Q: The target is a GrpB family protein from Bacillales: MRKVEVLPYDPRWKSRFSEEAEALRVVLGDQCLAVHHIGSTAVEGLAAKPVIDLMPTVKDIHEIDKLNRQFESLGYEVKGENGIPGRRYLQKGGDARTHHVHIYEAGSPEIRRHLAFRDYLRKHPAEAEVYGNLKLQLAAAFPWSIEQYIAGKEAVATSIEKRALAEFGGEKHFMD

The starting nanobody, numbered sequentially along its chain, is: EVQLVESGGGLVQAGGSLRLSCVASGIDVSESLLAWYRQPPGNERDWVATIFKDLIMYADSVKGRFTVSRDNAKNTLYLQMNSLEPEDTATYYCWDFLDAIWGQGTLVTVSS

In silico complex, binder last:
Amino acid sequence: MRKVEVLPYDPRWKSRFSEEAEALRVVLGDQCLAVHHIGSTAVEGLAAKPVIDLMPTVKDIHEIDKLNRQFESLGYEVKGENGIPGRRYLQKGGDARTHHVHIYEAGSPEIRRHLAFRDYLRKHPAEAEVYGNLKLQLAAAFPWSIEQYIAGKEAVATSIEKRALAEFGGEKHFMD
Amino acid sequence: EVQLVESGGGLVQAGGSLRLSCVASGIDVSESLLAWYRQPPGNERDWVATIFKDLIMYADSVKGRFTVSRDNAKNTLYLQMNSLEPEDTATYYCWDFLDAIWGQGTLVTVSS
């Protein structure tokens, strides 16, 4: 069982996102509408597992299935929908995970959910700090049990998402 | 409406003890993820302790000296502070993670 690692915010996460986003834009070509930095590493000051979450938005999700070999050439494991209908999910780094990619067709409600979560925490830095501290507390308490770590933080993450959707859920620019 | 009201702060000499209360309304403290934080004068808020069901976690600076407990009948979270040091001087707040609500705080002053 691998160690649960939560680190203080690292400004280099922004450049890691930018580098990988550029590689993904090249593979996605004219399908790519945007590549968003999402998840906790997209929030300055927020402690997080050092795994970069990227969310490309695309014109036609079924055209993405033709690109699997190109994604594999970048080192990604292609996981299909991986539990969310209409998503294409990629992961990189194996047990030493470095990146997660969540690809959605424009108009997917999942786009709004991810962006609202990020933007809420960016706008509420005191709340982001206490959430990051909880993750650090749980990682210290359960360094070898990812299950107990997730159980401890899941309710808080869900409550943040609900508040985020209430605050940002009606803005059309999140529907790329 | 969720509200958290802290009380029990005051002036105490180093080595002394004090018990803080956080009375909740609009939530059930037995089902909530709650924390104590403190803000020393002129400084940022520091984490003190977190409680969720049977899980209690403490900051290293207070371990062995501070104890969190609950009285479910009174819907109240407690912080028992023993062996107080001047560095413990701060305004103490309770925090509800699920509702993102702070209390108003209660001032603790530890004199040398």
């Amino acid at each position: 069982m691998r160690k649960v690692e939560v680190l203080p915010y690292d400004p280099r996460w922004k450049s890691r996102f930018s580098e990988e986003a550029e590689a993904l834009r090249v593979v996605l070509g004219d399908q790519c509408l945007a590549v968003h930095h999402i998840g906790s590493t997209a929030v300055e000051g927020l402690a997080a597992k050092p795994v970069i979450d990227l969310m490309p938005t695309v014109k036609d999700i079924h055209e993405i299935d033709k690109l699997n070999r190109q994604f594999e050439s970048l080192g990604y494991e292609v996981k299909g929908e991986n539990g969310i209908p209409g998503r294409r999910y990629l992961q990189k780094g194996g047990d030493a995970r470095t990146h997660h990619v969540h690809i959605y067709e424009a108009g997917s409600p999942e786009i709004r959910r991810h962006l609202a979560f990020r933007d809420y925490l960016r706008k509420h830095p005191a709340e982001a700090e206490v959430y990051g501290n909880l993750k650090l507390q749980l990682a210290a308490a359960f360094p070898w049990s990812i299950e107990q770590y997730i159980a401890g933080k899941e309710a808080v993450a869900t409550s943040i998402e609900k508040r985020a959707l209430a605050e940002f859920g009606g803005e059309k620019h999140f529907m790329d | 409406e969720v509200q958290l009201v802290e009380s029990g702060g005051g002036l105490v000499q180093a080595g002394g003890s004090l018990r803080l209360s956080c009375v909740a309304s609009g939530i059930d403290v037995s089902e909530s993820l709650l924390a104590w934080y403190r803000q020393p004068p002129g400084n940022e808020r520091d984490w003190v302790a977190t409680i969720f069901k049977d899980l209690i976690m403490y900051a290293d600076s207070v371990k062995g000296r501070f104890t969190v407990s609950r009285d479910n009948a009174k819907n109240t979270l407690y912080l028992q502070m023993n062996s107080l040091e001047p560095e413990d001087t701060a305004t103490y707040y309770c925090w509800d993670f699920l509702d993102a609500i702070w209390g108003q705080g209660t001032l603790v002053t530890v004199s040398s």

A: Every structure and outcome here is a model's prediction, plausible but untested by experiment.

Q: Is F52Y+F97L deleterious to binding?

A: Yes, it is predicted to be severely so. In CDR3, binder F97 lies against target V130, L134 and V156, whereas the smaller leucine loses L134. Y52 in CDR2 picks up L134 and V156, but the nanobody shifts, and its W47 leaves target Q137. The starting design remains the baseline.

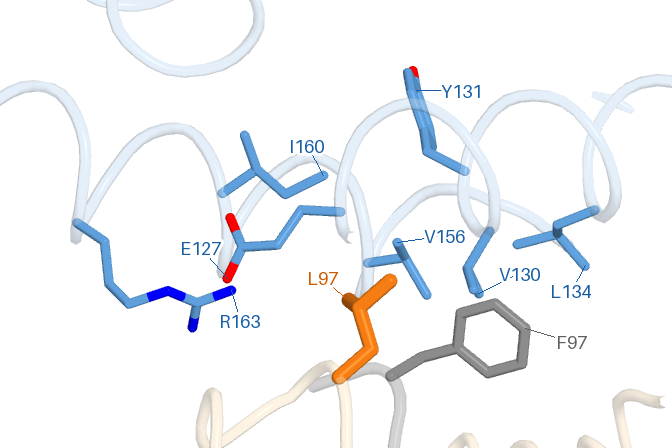
F97L beside target V130, L134 and V156, with the old side chain gray, the new one orange and target residues blue. The close-ups each come from a single predicted structure, whose polar contacts are dashed; a bond that most other predictions lack is treated as absent in the text.

Q: Would T50A+L55M+M57T bind weaker than the baseline, or stronger?

A: Much weaker, the model suggests, and it finds no reliable binding position. In the baseline's CDR2, T50 hydrogen-bonds to target Q137, L55 rests on target F142, and M57 covers target Q137 and L138. Alanine lacks the hydroxyl and threonine lacks methionine's reach, so either loss could matter.

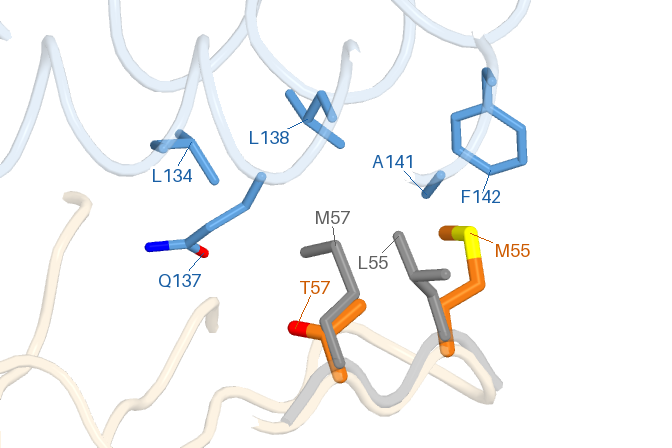
M57T and L55M, overlaid on the baseline pose, near target Q137, L138 and F142.

Q: Does L33I+T50I+L55F compromise binding?

A: Yes, badly in the prediction, with no convincing placement. The bond from binder T50 to target Q137 again becomes impossible, while the leucines touching target L134 and F142 change shape. No single swap can be blamed.

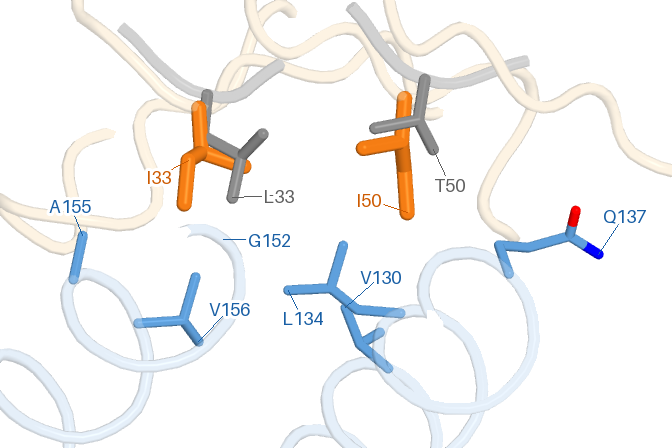
L33I and T50I near target L134 and Q137.

Q: Does L33I+L55I+F97W show enhanced affinity?

A: No, predicted affinity is greatly diminished, and the docking is uncertain. All the swaps keep hydrophobic side chains, so shape may be the trouble: isoleucine branches close to the backbone, and tryptophan is bulkier than the phenylalanine lying on target V130, L134 and V156.

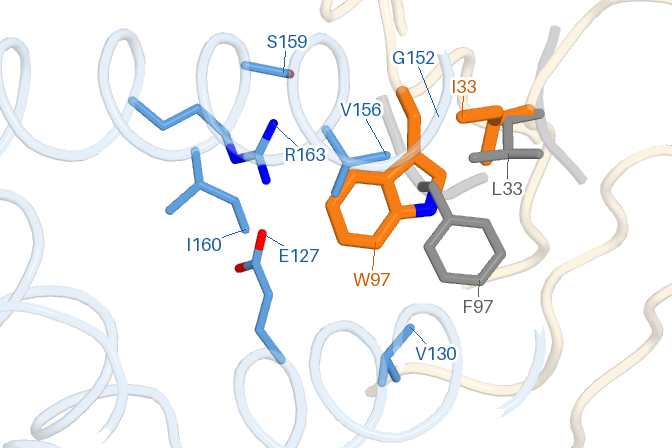
F97W and L33I near target V130, G152 and V156.

Q: Is L98R+D99E deleterious?

A: Yes, heavily so in the model, which cannot settle on a complex. Binder L98 sits on target A155 and V156, its backbone bonded to target R163, which binder D99 only grazes. An arginine so near R163 might be repelled.

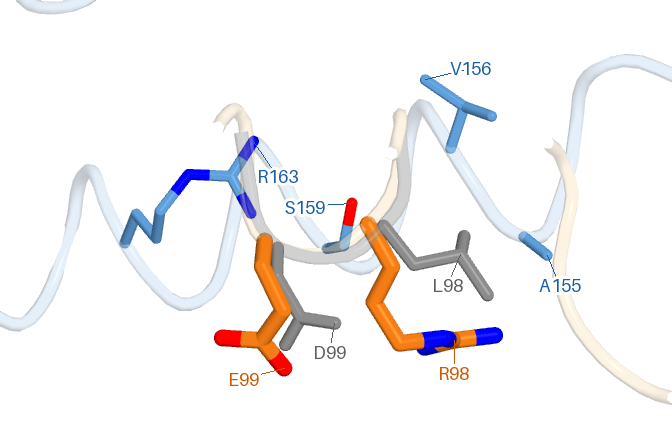
L98R and D99E, overlaid on the baseline pose, near target A155, V156 and R163.

Q: Would L33F+L55I bind weaker or stronger?

A: Stronger, by prediction. In CDR1, L33 touches only target L134, but phenylalanine also reaches G152 and V156, plausibly filling space left open by the glycine. Binder I55 keeps the contact with target F142, and framework W47 gains a hydrogen bond to target Q137. The new contacts point toward F33, though it is not tested alone. This variant becomes the baseline.

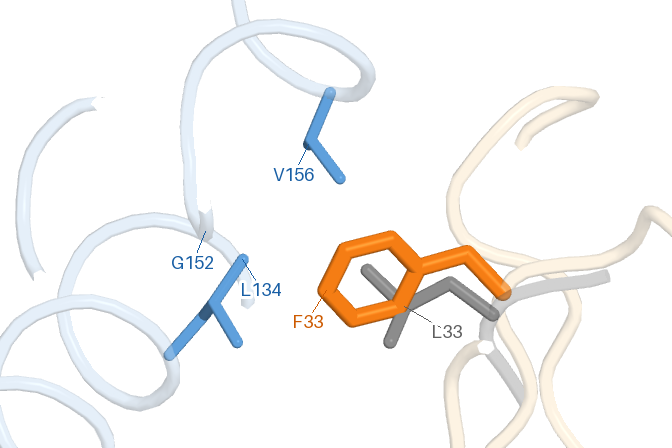
L33F with target L134, G152 and V156.

Q: Does I56T+D99E compromise binding?

A: No, it is expected to roughly match the baseline. Binder position 56 makes no lasting contact with either side chain, and E99 skims target R163 just as aspartate does. Binder Y37 loses its contact with target V130, at little apparent cost. Neither swap is kept.

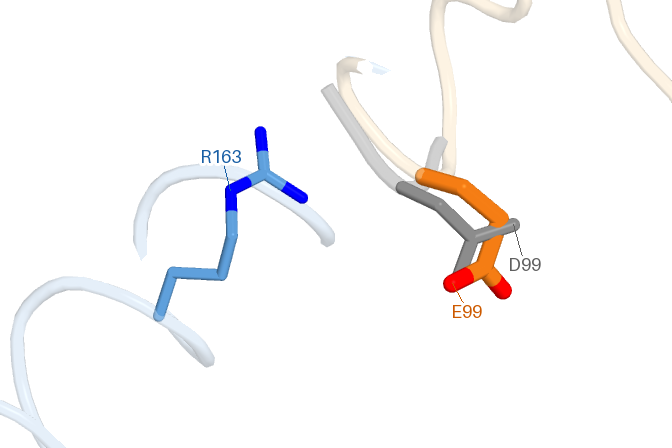
D99E beside target R163.

Q: Does F52W+F97Y+D99E show enhanced affinity?

A: Yes, computed affinity is enhanced. Binder F52 hardly reaches target A155, while tryptophan spreads across A151, G152 and A155, whose tiny side chains suit a broad ring. Binder Y97 retains phenylalanine's contacts and adds a hydrogen bond to target Q137, though binder Y37 loses one to target N133. E99 remains peripheral, so the aromatic swaps are the likelier contributors. All three enter the baseline.

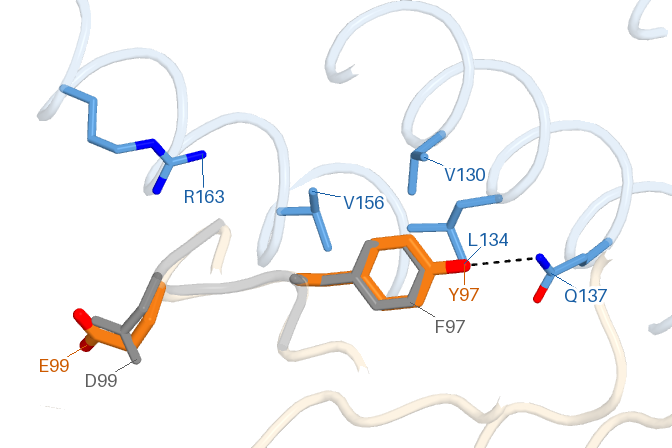
F97Y and D99E with target V130, L134, Q137, V156 and R163.

Q: Is T50R+I55L deleterious?

A: Yes, the prediction is plainly worse. Binder R50 gives up threonine's hydrogen bond to target Q137, instead bonding to N133 and leaning on L134. Binder W47 also loses its bond to Q137, and binder F33 lets go of target G152 and A155. Since L55 still meets target F142, the long arginine is the likelier disturbance.

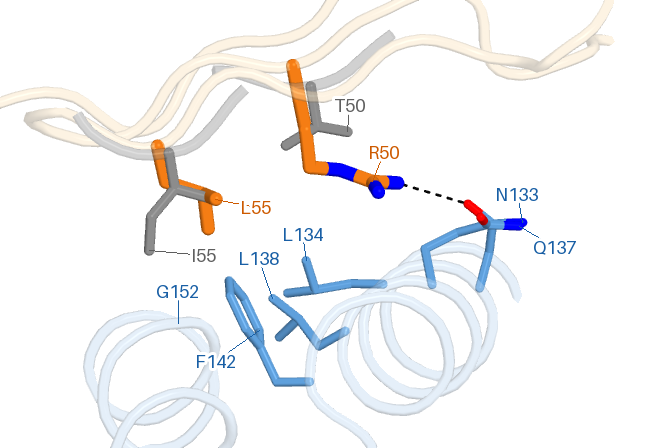
T50R and I55L near target N133, L134, Q137 and F142.

Q: Would I55E+L98V bind weaker or stronger?

A: Far weaker, going by the model, which offers no trustworthy arrangement. Glutamate puts a charge where isoleucine meets the nonpolar ring of target F142, and valine shortens the side chain touching target V156. Either could be responsible.

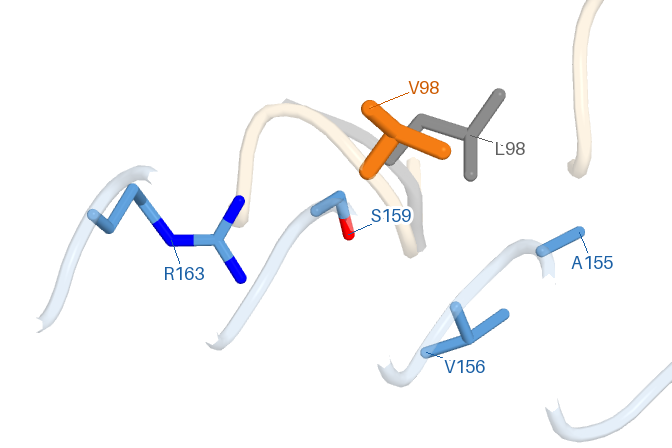
L98V, overlaid on the baseline pose, near target A155, V156 and R163.

Q: Does Y97E+E99Y compromise binding?

A: Yes, severely according to the prediction, and no dependable binding mode emerges. Binder position 99 contributes little contact, so the likelier cause is replacing the ring of binder Y97 with a charge facing the hydrophobic target residues V130, L134 and V156.

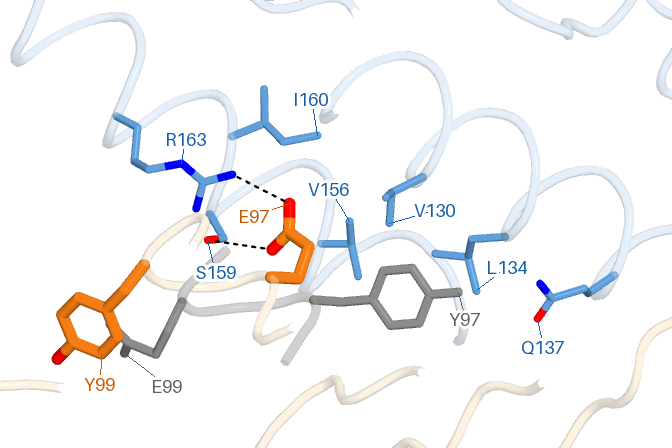
Y97E and E99Y near target V130, L134, V156 and R163.

Q: Does L98I+A100L show enhanced affinity?

A: No, modelled affinity is sharply diminished. Binder I98 adds contact with target A155, and its backbone bond moves from target R163 to S159. The backbone of binder E99 takes up R163, and binder L100 reaches target I160 as well as R163. These contacts do not explain the drop.

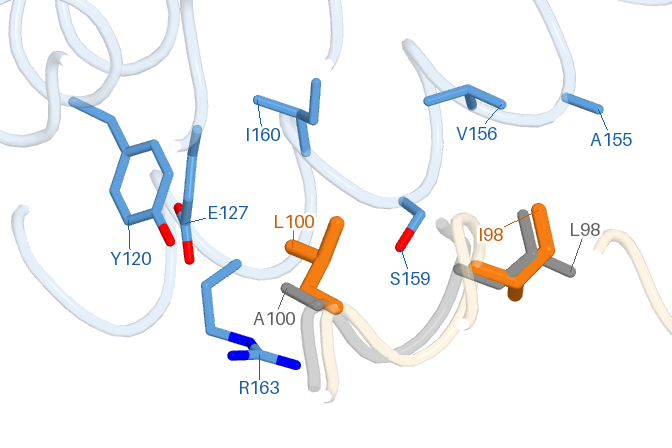
L98I and A100L with target A155, S159, I160 and R163.

Q: Is Y97F+L98F+E99Q deleterious?

A: Yes, the predicted loss is large. Binder F97 cannot hydrogen-bond to target Q137, and it leaves V130 and L134 for I160. Binder F98 loses the backbone bond to target R163, and Q99 has no regular partner. The nanobody shifts, taking its F33 off target L134, G152 and A155. Earlier baselines hold their position with F97, so the missing hydroxyl is unlikely to be the whole story.

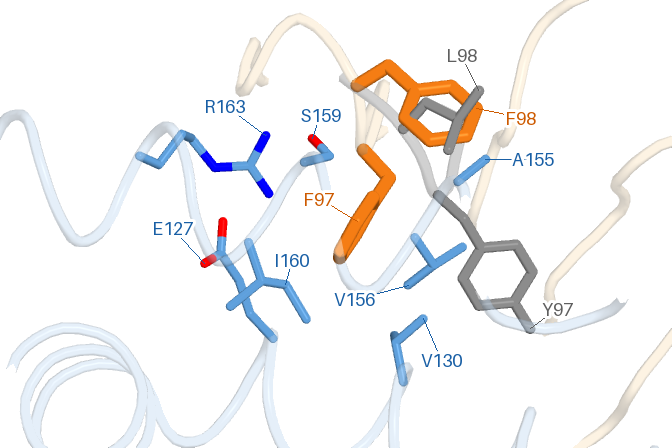
Y97F and L98F near target A155, V156, S159 and I160.

Q: Would F33Y+Y97V bind weaker or stronger?

A: Much weaker is the expectation. Binder Y33 gains a hydrogen bond to the backbone of target G152, but V97 only brushes target V156, abandoning V130, L134 and Q137. Binder W47 and T50 lose their bonds to Q137 too. Valine seems too small to stand in for the ring.

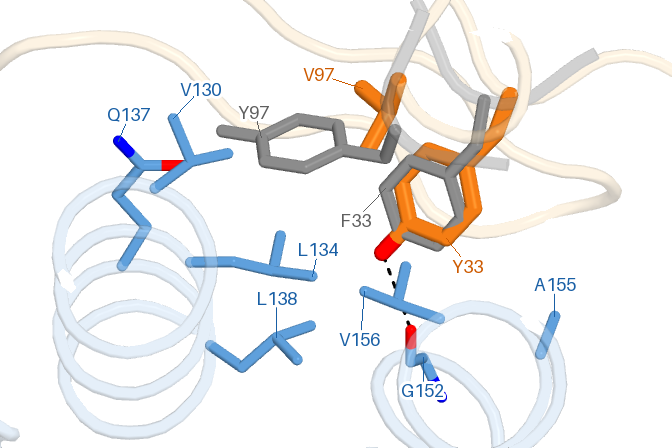
F33Y and Y97V near target L134, Q137, G152 and V156.

Q: Does Y97W+E99K compromise binding?

A: Yes, greatly in the model. Binder W97 still covers target V130, L134 and V156 but lacks tyrosine's bond to Q137, and binder K99 brings a positive charge near target R163. Either may hurt, and new hydrogen bonds to target N133 and S159 do not compensate.

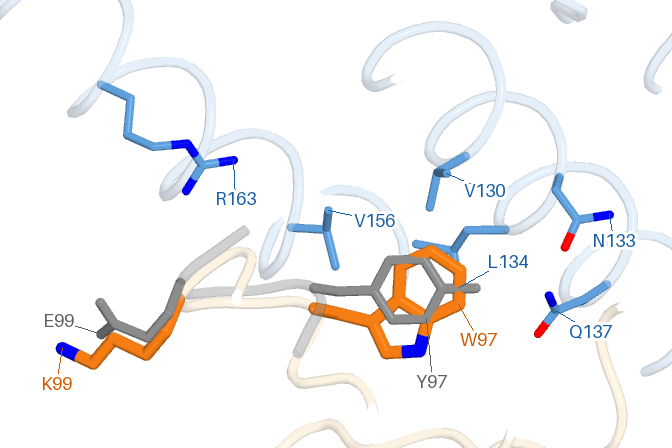
Y97W and E99K with target V130, L134, Q137 and R163.

Q: Does I55P+L98Q show enhanced affinity?

A: No, predicted affinity is comparable. Binder P55 still presses on target F142. Binder Q98 trades leucine's contact with target V156 for one with S159 and a hydrogen bond to the backbone of A155, while keeping its own backbone bond to R163. The baseline stands.

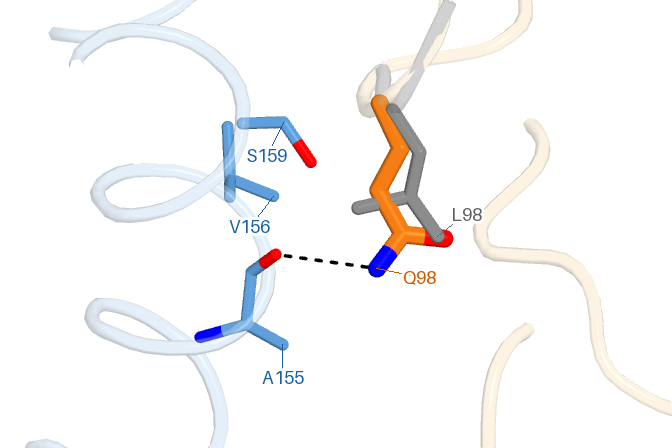
L98Q with target A155, V156 and S159.

Q: Which design comes out best overall?

A: The one carrying L33F+F52W+L55I+F97Y+D99E, which has a confidently modelled interface and is predicted to bind far better than the start: EVQLVESGGGLVQAGGSLRLSCVASGIDVSESFLAWYRQPPGNERDWVATIWKDIIMYADSVKGRFTVSRDNAKNTLYLQMNSLEPEDTATYYCWDYLEAIWGQGTLVTVSS

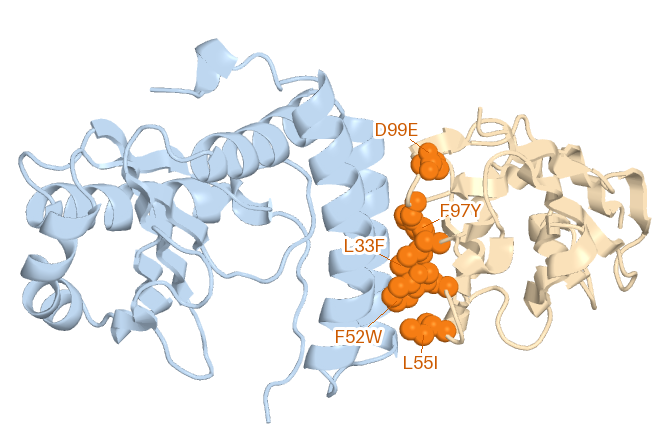
The final complex, with the target pale blue, the binder pale orange and side chains changed from the start as orange spheres.

Q: What does this target want from a binder?

A: The predictions favor aromatic rings against its helical surface: binder F33 on target L134, G152, A155 and V156, binder W52 over target A151, G152 and A155, and binder Y97 on target V130, L134 and V156. They also favor hydrogen bonds to target Q137 from binder W47, T50 and Y97.

Around that core, binder Y37, W95 and W102 gather on target V130, and binder M57 covers target Q137, L138 and A141. A compact nonpolar residue at binder position 55 suits target F142. Binder position 98 accepts leucine or glutamine, both preserving the backbone bond to target R163, which binder A100 also touches. Binder position 56 appears tolerant, and 99 takes either acidic residue.

The predictions argue against replacing binder T50, putting a small, charged or oversized residue at 97, or adding positive charge near target R163. Because the swaps come in groups, these warnings are inferences, and extra contacts alone do not guarantee better predicted binding.